# Point mutations in a minibinder against a DUF3088 domain-containing protein

The target was a DUF3088 domain-containing protein from Pseudodesulfovibrio.

Target sequence: MKDILFLLRGDFTKDTIGPFYCPDCIALEGILSYFPELREKINVVYVDYDQPRKALVDVLGEENQSCPALVLANPAQAGGLGITVKKSQFRSFLDDQKDILHYLHQIHGTSRAAS

Starting binder sequence: QSSSFSSSGMSNEELREIIEELEEIMEALEEAAEEPKQRSNNEEIEVIYAQLLLAILDTSEAIEILEELIAQ

Structure prediction before any mutation:
Amino acid sequence: MKDILFLLRGDFTKDTIGPFYCPDCIALEGILSYFPELREKINVVYVDYDQPRKALVDVLGEENQSCPALVLANPAQAGGLGITVKKSQFRSFLDDQKDILHYLHQIHGTSRAAS
Amino acid sequence: QSSSFSSSGMSNEELREIIEELEEIMEALEEAAEEPKQRSNNEEIEVIYAQLLLAILDTSEAIEILEELIAQ
Repeated sequence: MKDILFLLRGDFTKDTIGPFYCPDCIALEGILSYFPELREKINVVYVDYDQPRKALVDVLGEENQSCPALVLANPAQAGGLGITVKKSQFRSFLDDQKDILHYLHQIHGTSRAAS
Repeated sequence: QSSSFSSSGMSNEELREIIEELEEIMEALEEAAEEPKQRSNNEEIEVIYAQLLLAILDTSEAIEILEELIAQ
């Protein structure tokens, strides 16, 4: 089973002002650009900026609409990685961009961020 | 083993039959998800795609639960 990565779509407006991009999501887009084979290993879903973000609400509930979010198909794989796994009903997920990048590095062999 | 769940419920053979049906459903969901995955970035299609992915995850979890019951 493949994890589900939710990202904000391209650019967007906020109250008719913009265009903006999501700084946390762009880091994930950068990794997807450097490691395009990752799109065959995870499922990527894009959502628009405005809430309610129906695709996220359907999966994680109204209280968990932040992007990026990684819904874990096999939560046991996140064990022992020093990252924060959250739960919503019966779904385990990551909602911190750095935790998501760390997980992708450990599980799929992507590069890690230089410090 | 004194689990009332296994002694009053279904046989392991009945549980295996349900697993086989769920595996067929999961395959059909995976096939159905291919077209939305490859379509344009339409918000309505992305919602459908996310719903299909969630159904696949739910079906996989149901199979794992049934397999655990058989293993008892």

All structures and outcomes described here were predicted by computation, and none was measured in an experiment.

## E43D

E43D, in the binder's second helix, lowered predicted affinity relative to the starting design. The glutamate had no lasting contact with the target. The shorter aspartate formed a salt bridge with target R9, and binder E46 gained a hydrogen bond to the backbone of target Y46. The aspartate also lay near target D48, where repulsion may have offset those gains. The mutation was discarded.

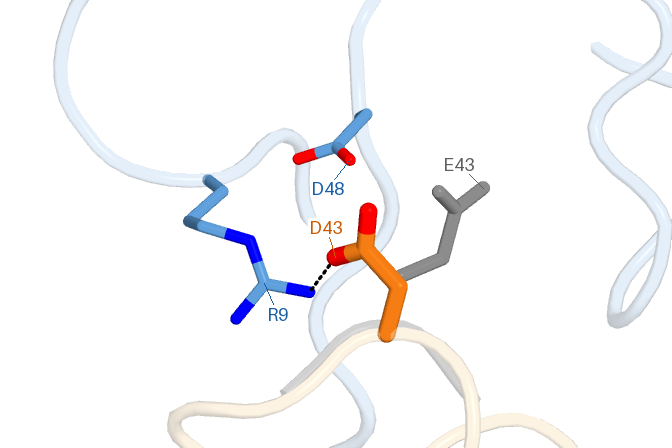
E43D beside target R9 and D48, with the old side chain in gray, the new one in orange and target residues in blue. Throughout, dashed lines are the polar contacts of just the one model drawn; the discussion ignores those that don't recur across predictions.

## A50W

With A50W, the modelled interaction became much weaker. The alanine, in the second helix, had rested its methyl group against target F6 and A55. The tryptophan mutant could not be placed reliably, so its contacts were unknown, but a closely fitted site probably had no room for an indole ring. Alanine was kept.

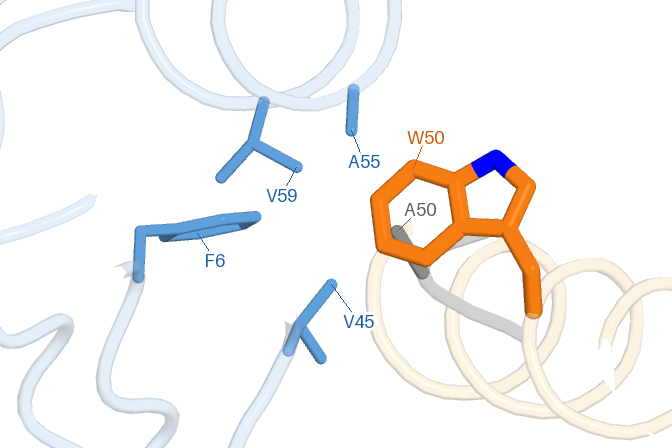
A50W with target F6, V45, A55 and V59.

## S60V

The S60V mutant was a poorer predicted binder and was set aside. Serine and valine both lay against target M1 from the later part of the second helix, so the added hydrophobic surface found no new partner. The contacts did not explain the loss, although a β-branched side chain may have fitted awkwardly in the helix.

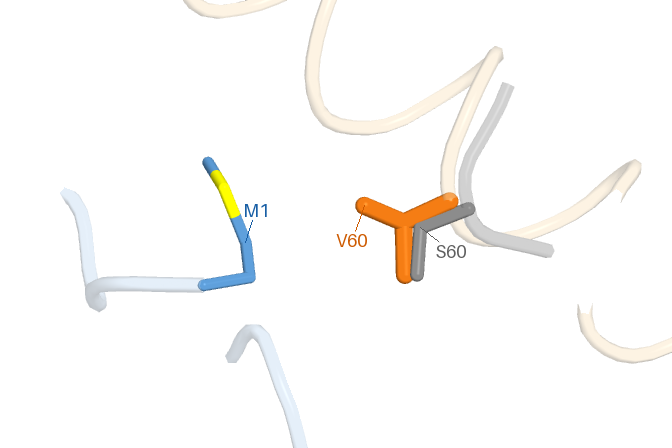
S60V next to target M1.

## D58Q

The binder mutation D58Q was predicted to stabilize the complex. The aspartate, in the second helix, had formed a salt bridge with target R91, whereas the glutamine made no persistent target contact. Elsewhere, binder E46 came to rest against target V45.

An exposed salt bridge often contributes little, because both charges must shed water to pair. Binder E61 also paired with target R91, so D58 may have been redundant, and neutralizing it may have eased repulsion between the binder's neighboring acids. This mutant became the working design.

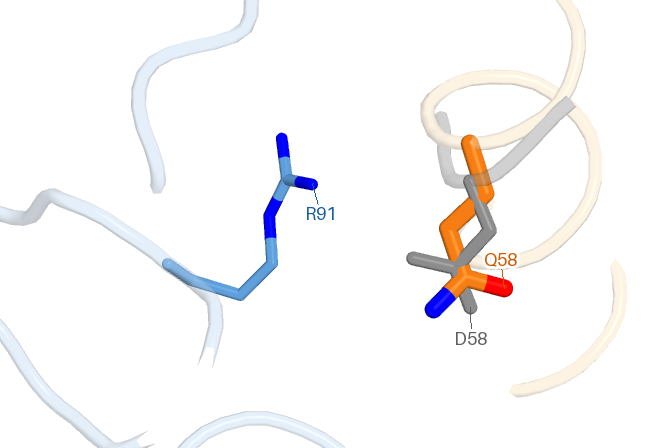
Binder D58Q and target R91.

## V47T

Added to the D58Q design, V47T weakened the modelled interaction. The valine, in the second helix, had packed against K54 and A55 on a target helix. Threonine held on to K54 alone, and binder L57 lost its contact with target I4. Threonine has nearly the shape of valine, with a hydroxyl in place of a methyl group, so the result suggested a preference for nonpolar surface here. Valine stayed.

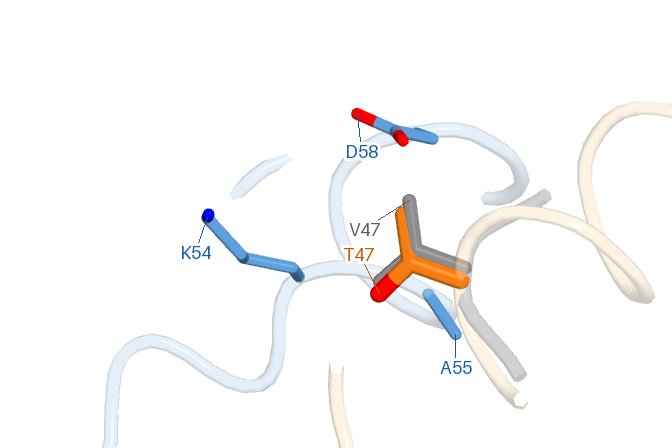
V47T facing target K54, A55 and D58.

## E43R

The charge reversal E43R was predicted to be highly damaging. In the working design, binder E43 sat close to the like charge of target D48. Arginine removed that pairing but found no stable partner of its own. Meanwhile, binder E46 gained a salt bridge with target R9 and lost its packing against target V45.

Since both aspartate and arginine fared worse than glutamate, charge alone could not account for the preference at this position. E43 was retained.

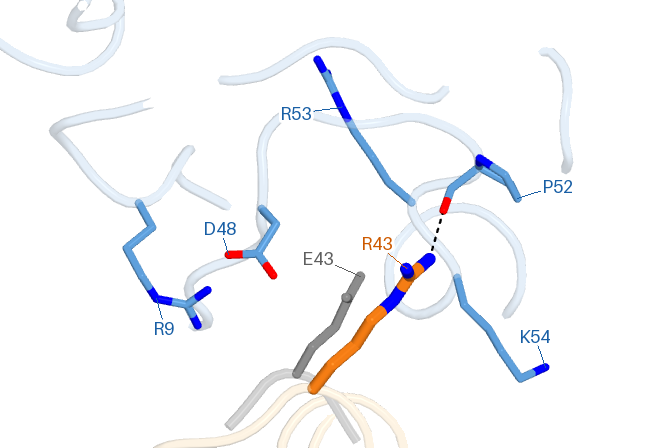
E43R with target R9, D48, P52, R53 and K54.

## L53R

Predicted affinity fell sharply with L53R, which was not kept. The leucine had packed against target I4 and N43, both in strands, from the middle of the second helix. No dependable bound arrangement emerged for the mutant. A long, charged side chain was probably hard to accommodate where leucine had covered nonpolar surface.

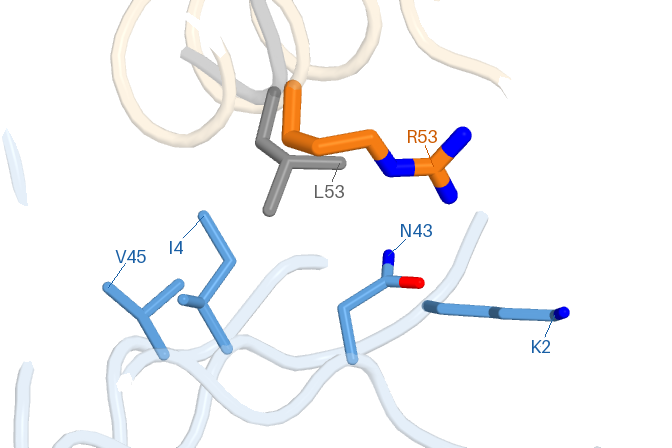
L53R laid onto the earlier design's pose, with target K2, I4, N43 and V45.

## N42W

N42W, in the loop before the second helix, gave a much poorer predicted binder. The asparagine had only grazed target R9, and the tryptophan did no more, so the contacts left the loss unexplained. Asparagine can adopt backbone conformations that are costly for most residues, and the loop may have relied on that ability. The working design was unchanged.

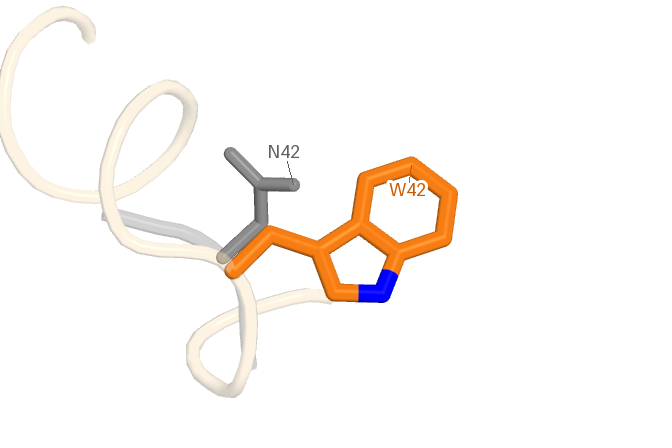
N42W, with no target residue near enough to be drawn.

## L57F

L57F was predicted to be tolerated, leaving affinity about the same. The leucine, in the second helix, touched target M1, I4 and A73. Phenylalanine preserved those contacts and extended to target K2, V71, L72 and R91, while binder Y49 gained packing against target N43. The site apparently had space for an aromatic ring, but the wider contact brought no clear benefit, and leucine remained.

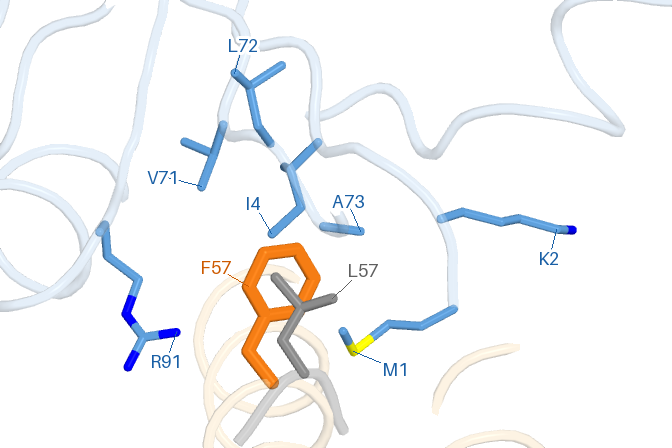
L57F among target M1, K2, I4, V71, L72, A73 and R91.

## E46Q

The modelled interaction grew stronger with E46Q. The glutamate, early in the second helix, had packed against target V45 and Y46 and hydrogen-bonded to the backbone of Y46. Glutamine kept both interactions with target Y46 but no longer packed against V45. Binder S40, in the loop, also settled against target Y46.

A neutral amide can hydrogen-bond to a backbone at a lower desolvation cost than a carboxylate, which may explain the gain, as may the new loop contact. E46Q joined D58Q in the working design.

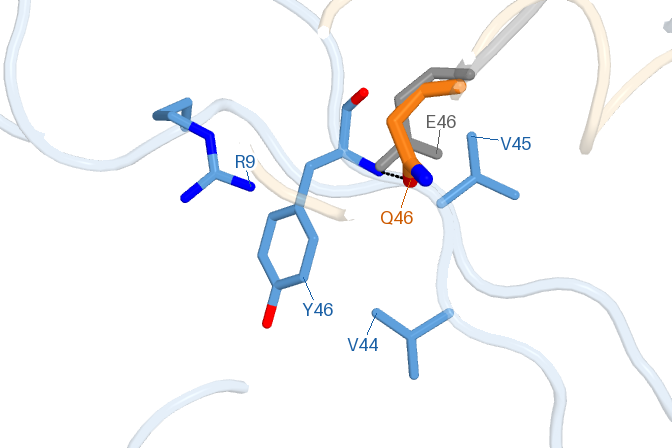
Binder E46Q alongside target R9, V44, V45 and Y46.

## L57N

L57N was predicted to destabilize the complex severely and was dropped. Leucine had lain against the nonpolar side chains of target M1, I4 and A73, while the placement of the asparagine mutant was too uncertain to assign contacts. Together with the tolerated phenylalanine, this suggested that hydrophobic character mattered more than exact shape at binder position 57.

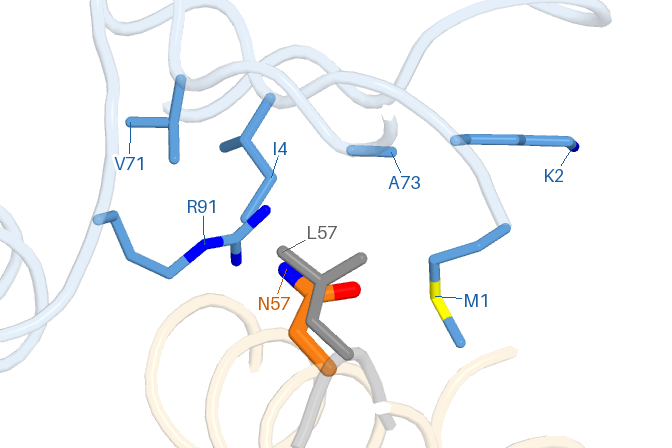
L57N with target M1, K2, I4, V71, A73 and R91.

## L53M

The L53M mutant had far lower predicted affinity. Methionine met target I4 and N43 as leucine had, but contacts shifted elsewhere. Binder E43 packed against target K54, and binder Q46 gained packing with target V47 and a hydrogen bond to target D48. Binder K37 and E43 were no longer near the like charges of target K2 and D48, and binder S40 lost its contact with target Y46.

Several of these changes looked favorable, so the contacts did not readily explain the loss. Methionine and arginine are both longer and more flexible than leucine, whose compact branched shape may have seated the helix better. Leucine was kept.

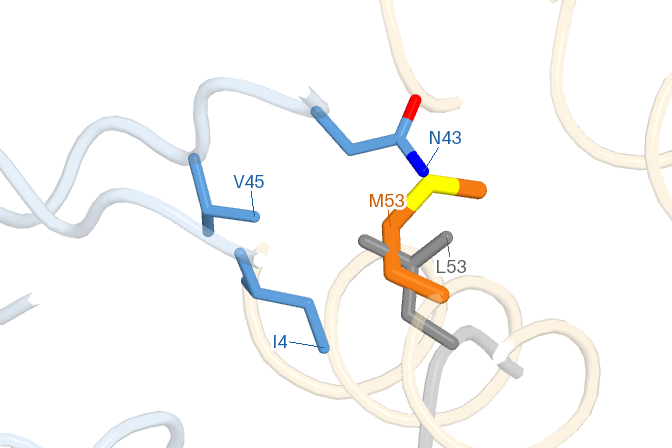
L53M against target I4, N43 and V45.

## V47T in the E46Q/D58Q design

When V47T was repeated with E46Q present, the modelled interaction became much weaker. Where valine had packed against target K54 and A55, threonine now made only glancing contact with them and with target D58. The mutation was unfavorable in both backgrounds, which supported the inferred need for a nonpolar side chain, and it was again discarded.

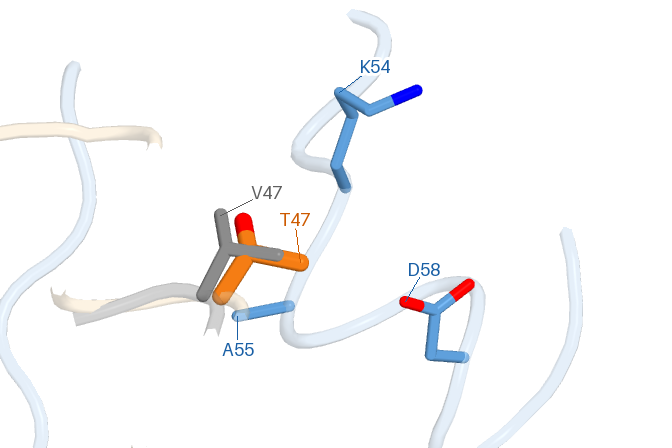
V47T in the E46Q/D58Q design, with target K54, A55 and D58.

## L54I

L54I made the design a poorer predicted binder. The leucine, in the second helix, had rested against target V59 and R91. Isoleucine kept V59 but exchanged R91 for target I4. Farther away, binder S40 lost contact with target Y46, and binder I56 with target M1. Moving the branch point toward the backbone may have shifted the binder enough to loosen both ends of the interface. Leucine was retained.

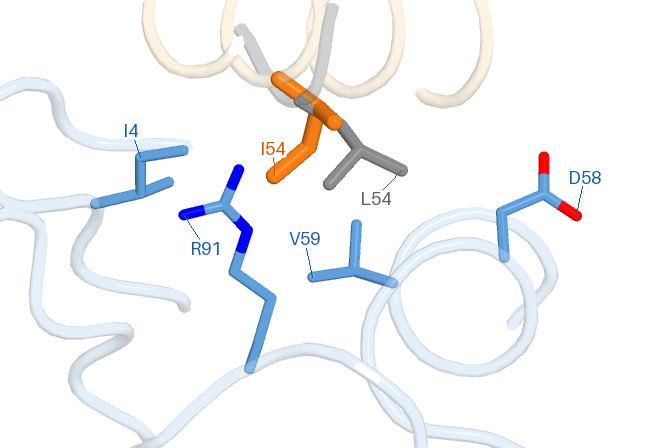
L54I with target I4, D58, V59 and R91.

## N41Q

The loop mutation N41Q was predicted to be strongly damaging and was not carried forward. Asparagine had only brushed target R9. The glutamine formed a backbone hydrogen bond to that arginine, but binder S40 no longer packed against target Y46. The loop may have rearranged at a cost that the new bond did not repay.

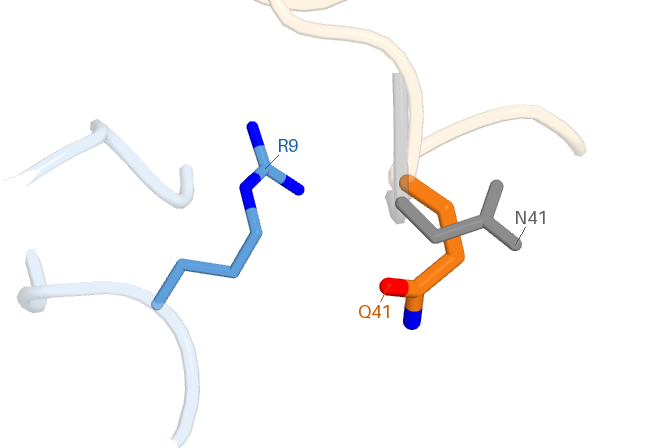
N41Q near target R9.

## V47D

A large drop in predicted affinity followed V47D. Valine's packing against target K54 and A55 disappeared, and the aspartate made no consistent contact, even with the lysine. Binder A50, L54 and L57 lost their contacts with target F6, R91 and A73, respectively. In exchange, binder K37 hydrogen-bonded to the backbone of target R39, and binder L54 met target D58.

As with threonine, a polar group appeared unable to replace valine's nonpolar surface, and here the disturbance spread along the helix. Valine remained.

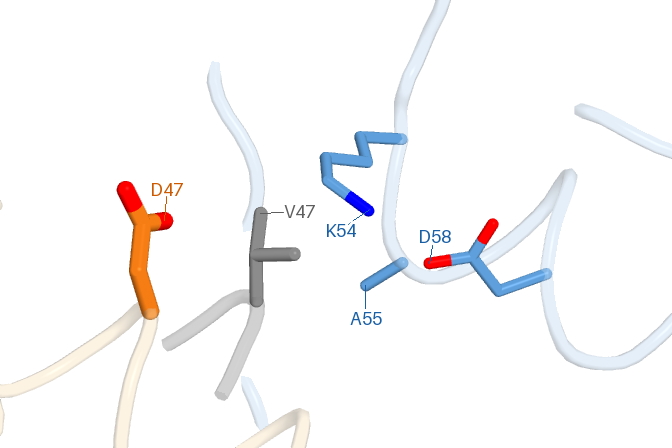
V47D opposite target K54, A55 and D58.

## A50M

A50M was predicted to destabilize the complex greatly and was rejected. Alanine had fitted against target F6 and A55, whereas the methionine mutant had no reliably defined position on the target. Flexible methionine thus shared the fate of rigid tryptophan, suggesting that side-chain volume was the limit at this site.

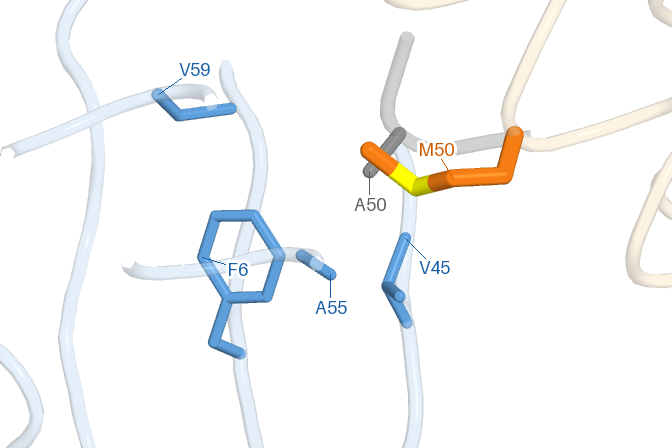
A50M with target F6, V45, A55 and V59.

## The final design and the target's preferences

The best design overall was E46Q/D58Q, a far better predicted binder than the starting design, with a confidently modelled interface.

Final binder sequence: QSSSFSSSGMSNEELREIIEELEEIMEALEEAAEEPKQRSNNEEIQVIYAQLLLAILQTSEAIEILEELIAQ

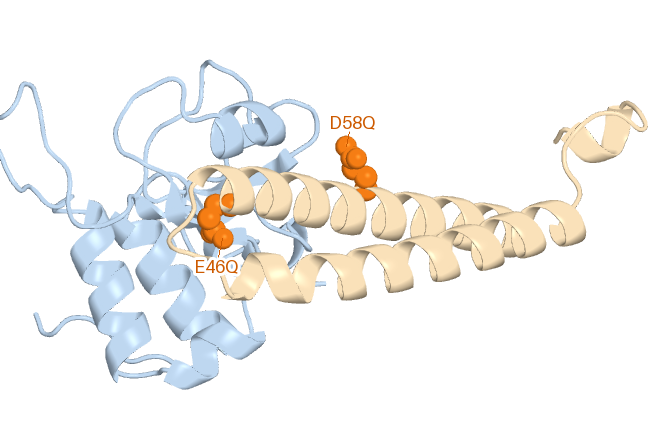
The final complex, with the target in pale blue, the binder in pale orange and the E46Q/D58Q side chains as orange spheres.

The predictions favored a closely fitted nonpolar face on the binder's second helix. This meant valine at position 47 against target K54 and A55, a small alanine at 50 against target F6 and A55, and leucines at 53 and 54, the former against target I4 and N43 and the latter against target V59 and R91. Position 57 accepted leucine or phenylalanine over target M1, I4 and A73.

Around this face, the predictions preferred neutral glutamine to the original acids at binder positions 46 and 58, with Q46 hydrogen-bonded to the backbone of target Y46. Binder Y49, Q51 and E61 made polar contacts with target N43, D58 and R91, respectively, but were never varied. The original N41, N42, E43 and S60 of the binder outperformed the replacements tried.

The predictions argued against bulk at binder position 50, polar or charged groups at 47, 53 and 57, and even conservative changes of shape at 53 and 54. They also gave no reason to pursue new bonds to target R9, since every mutant that gained a salt bridge or hydrogen bond there was a poorer predicted binder.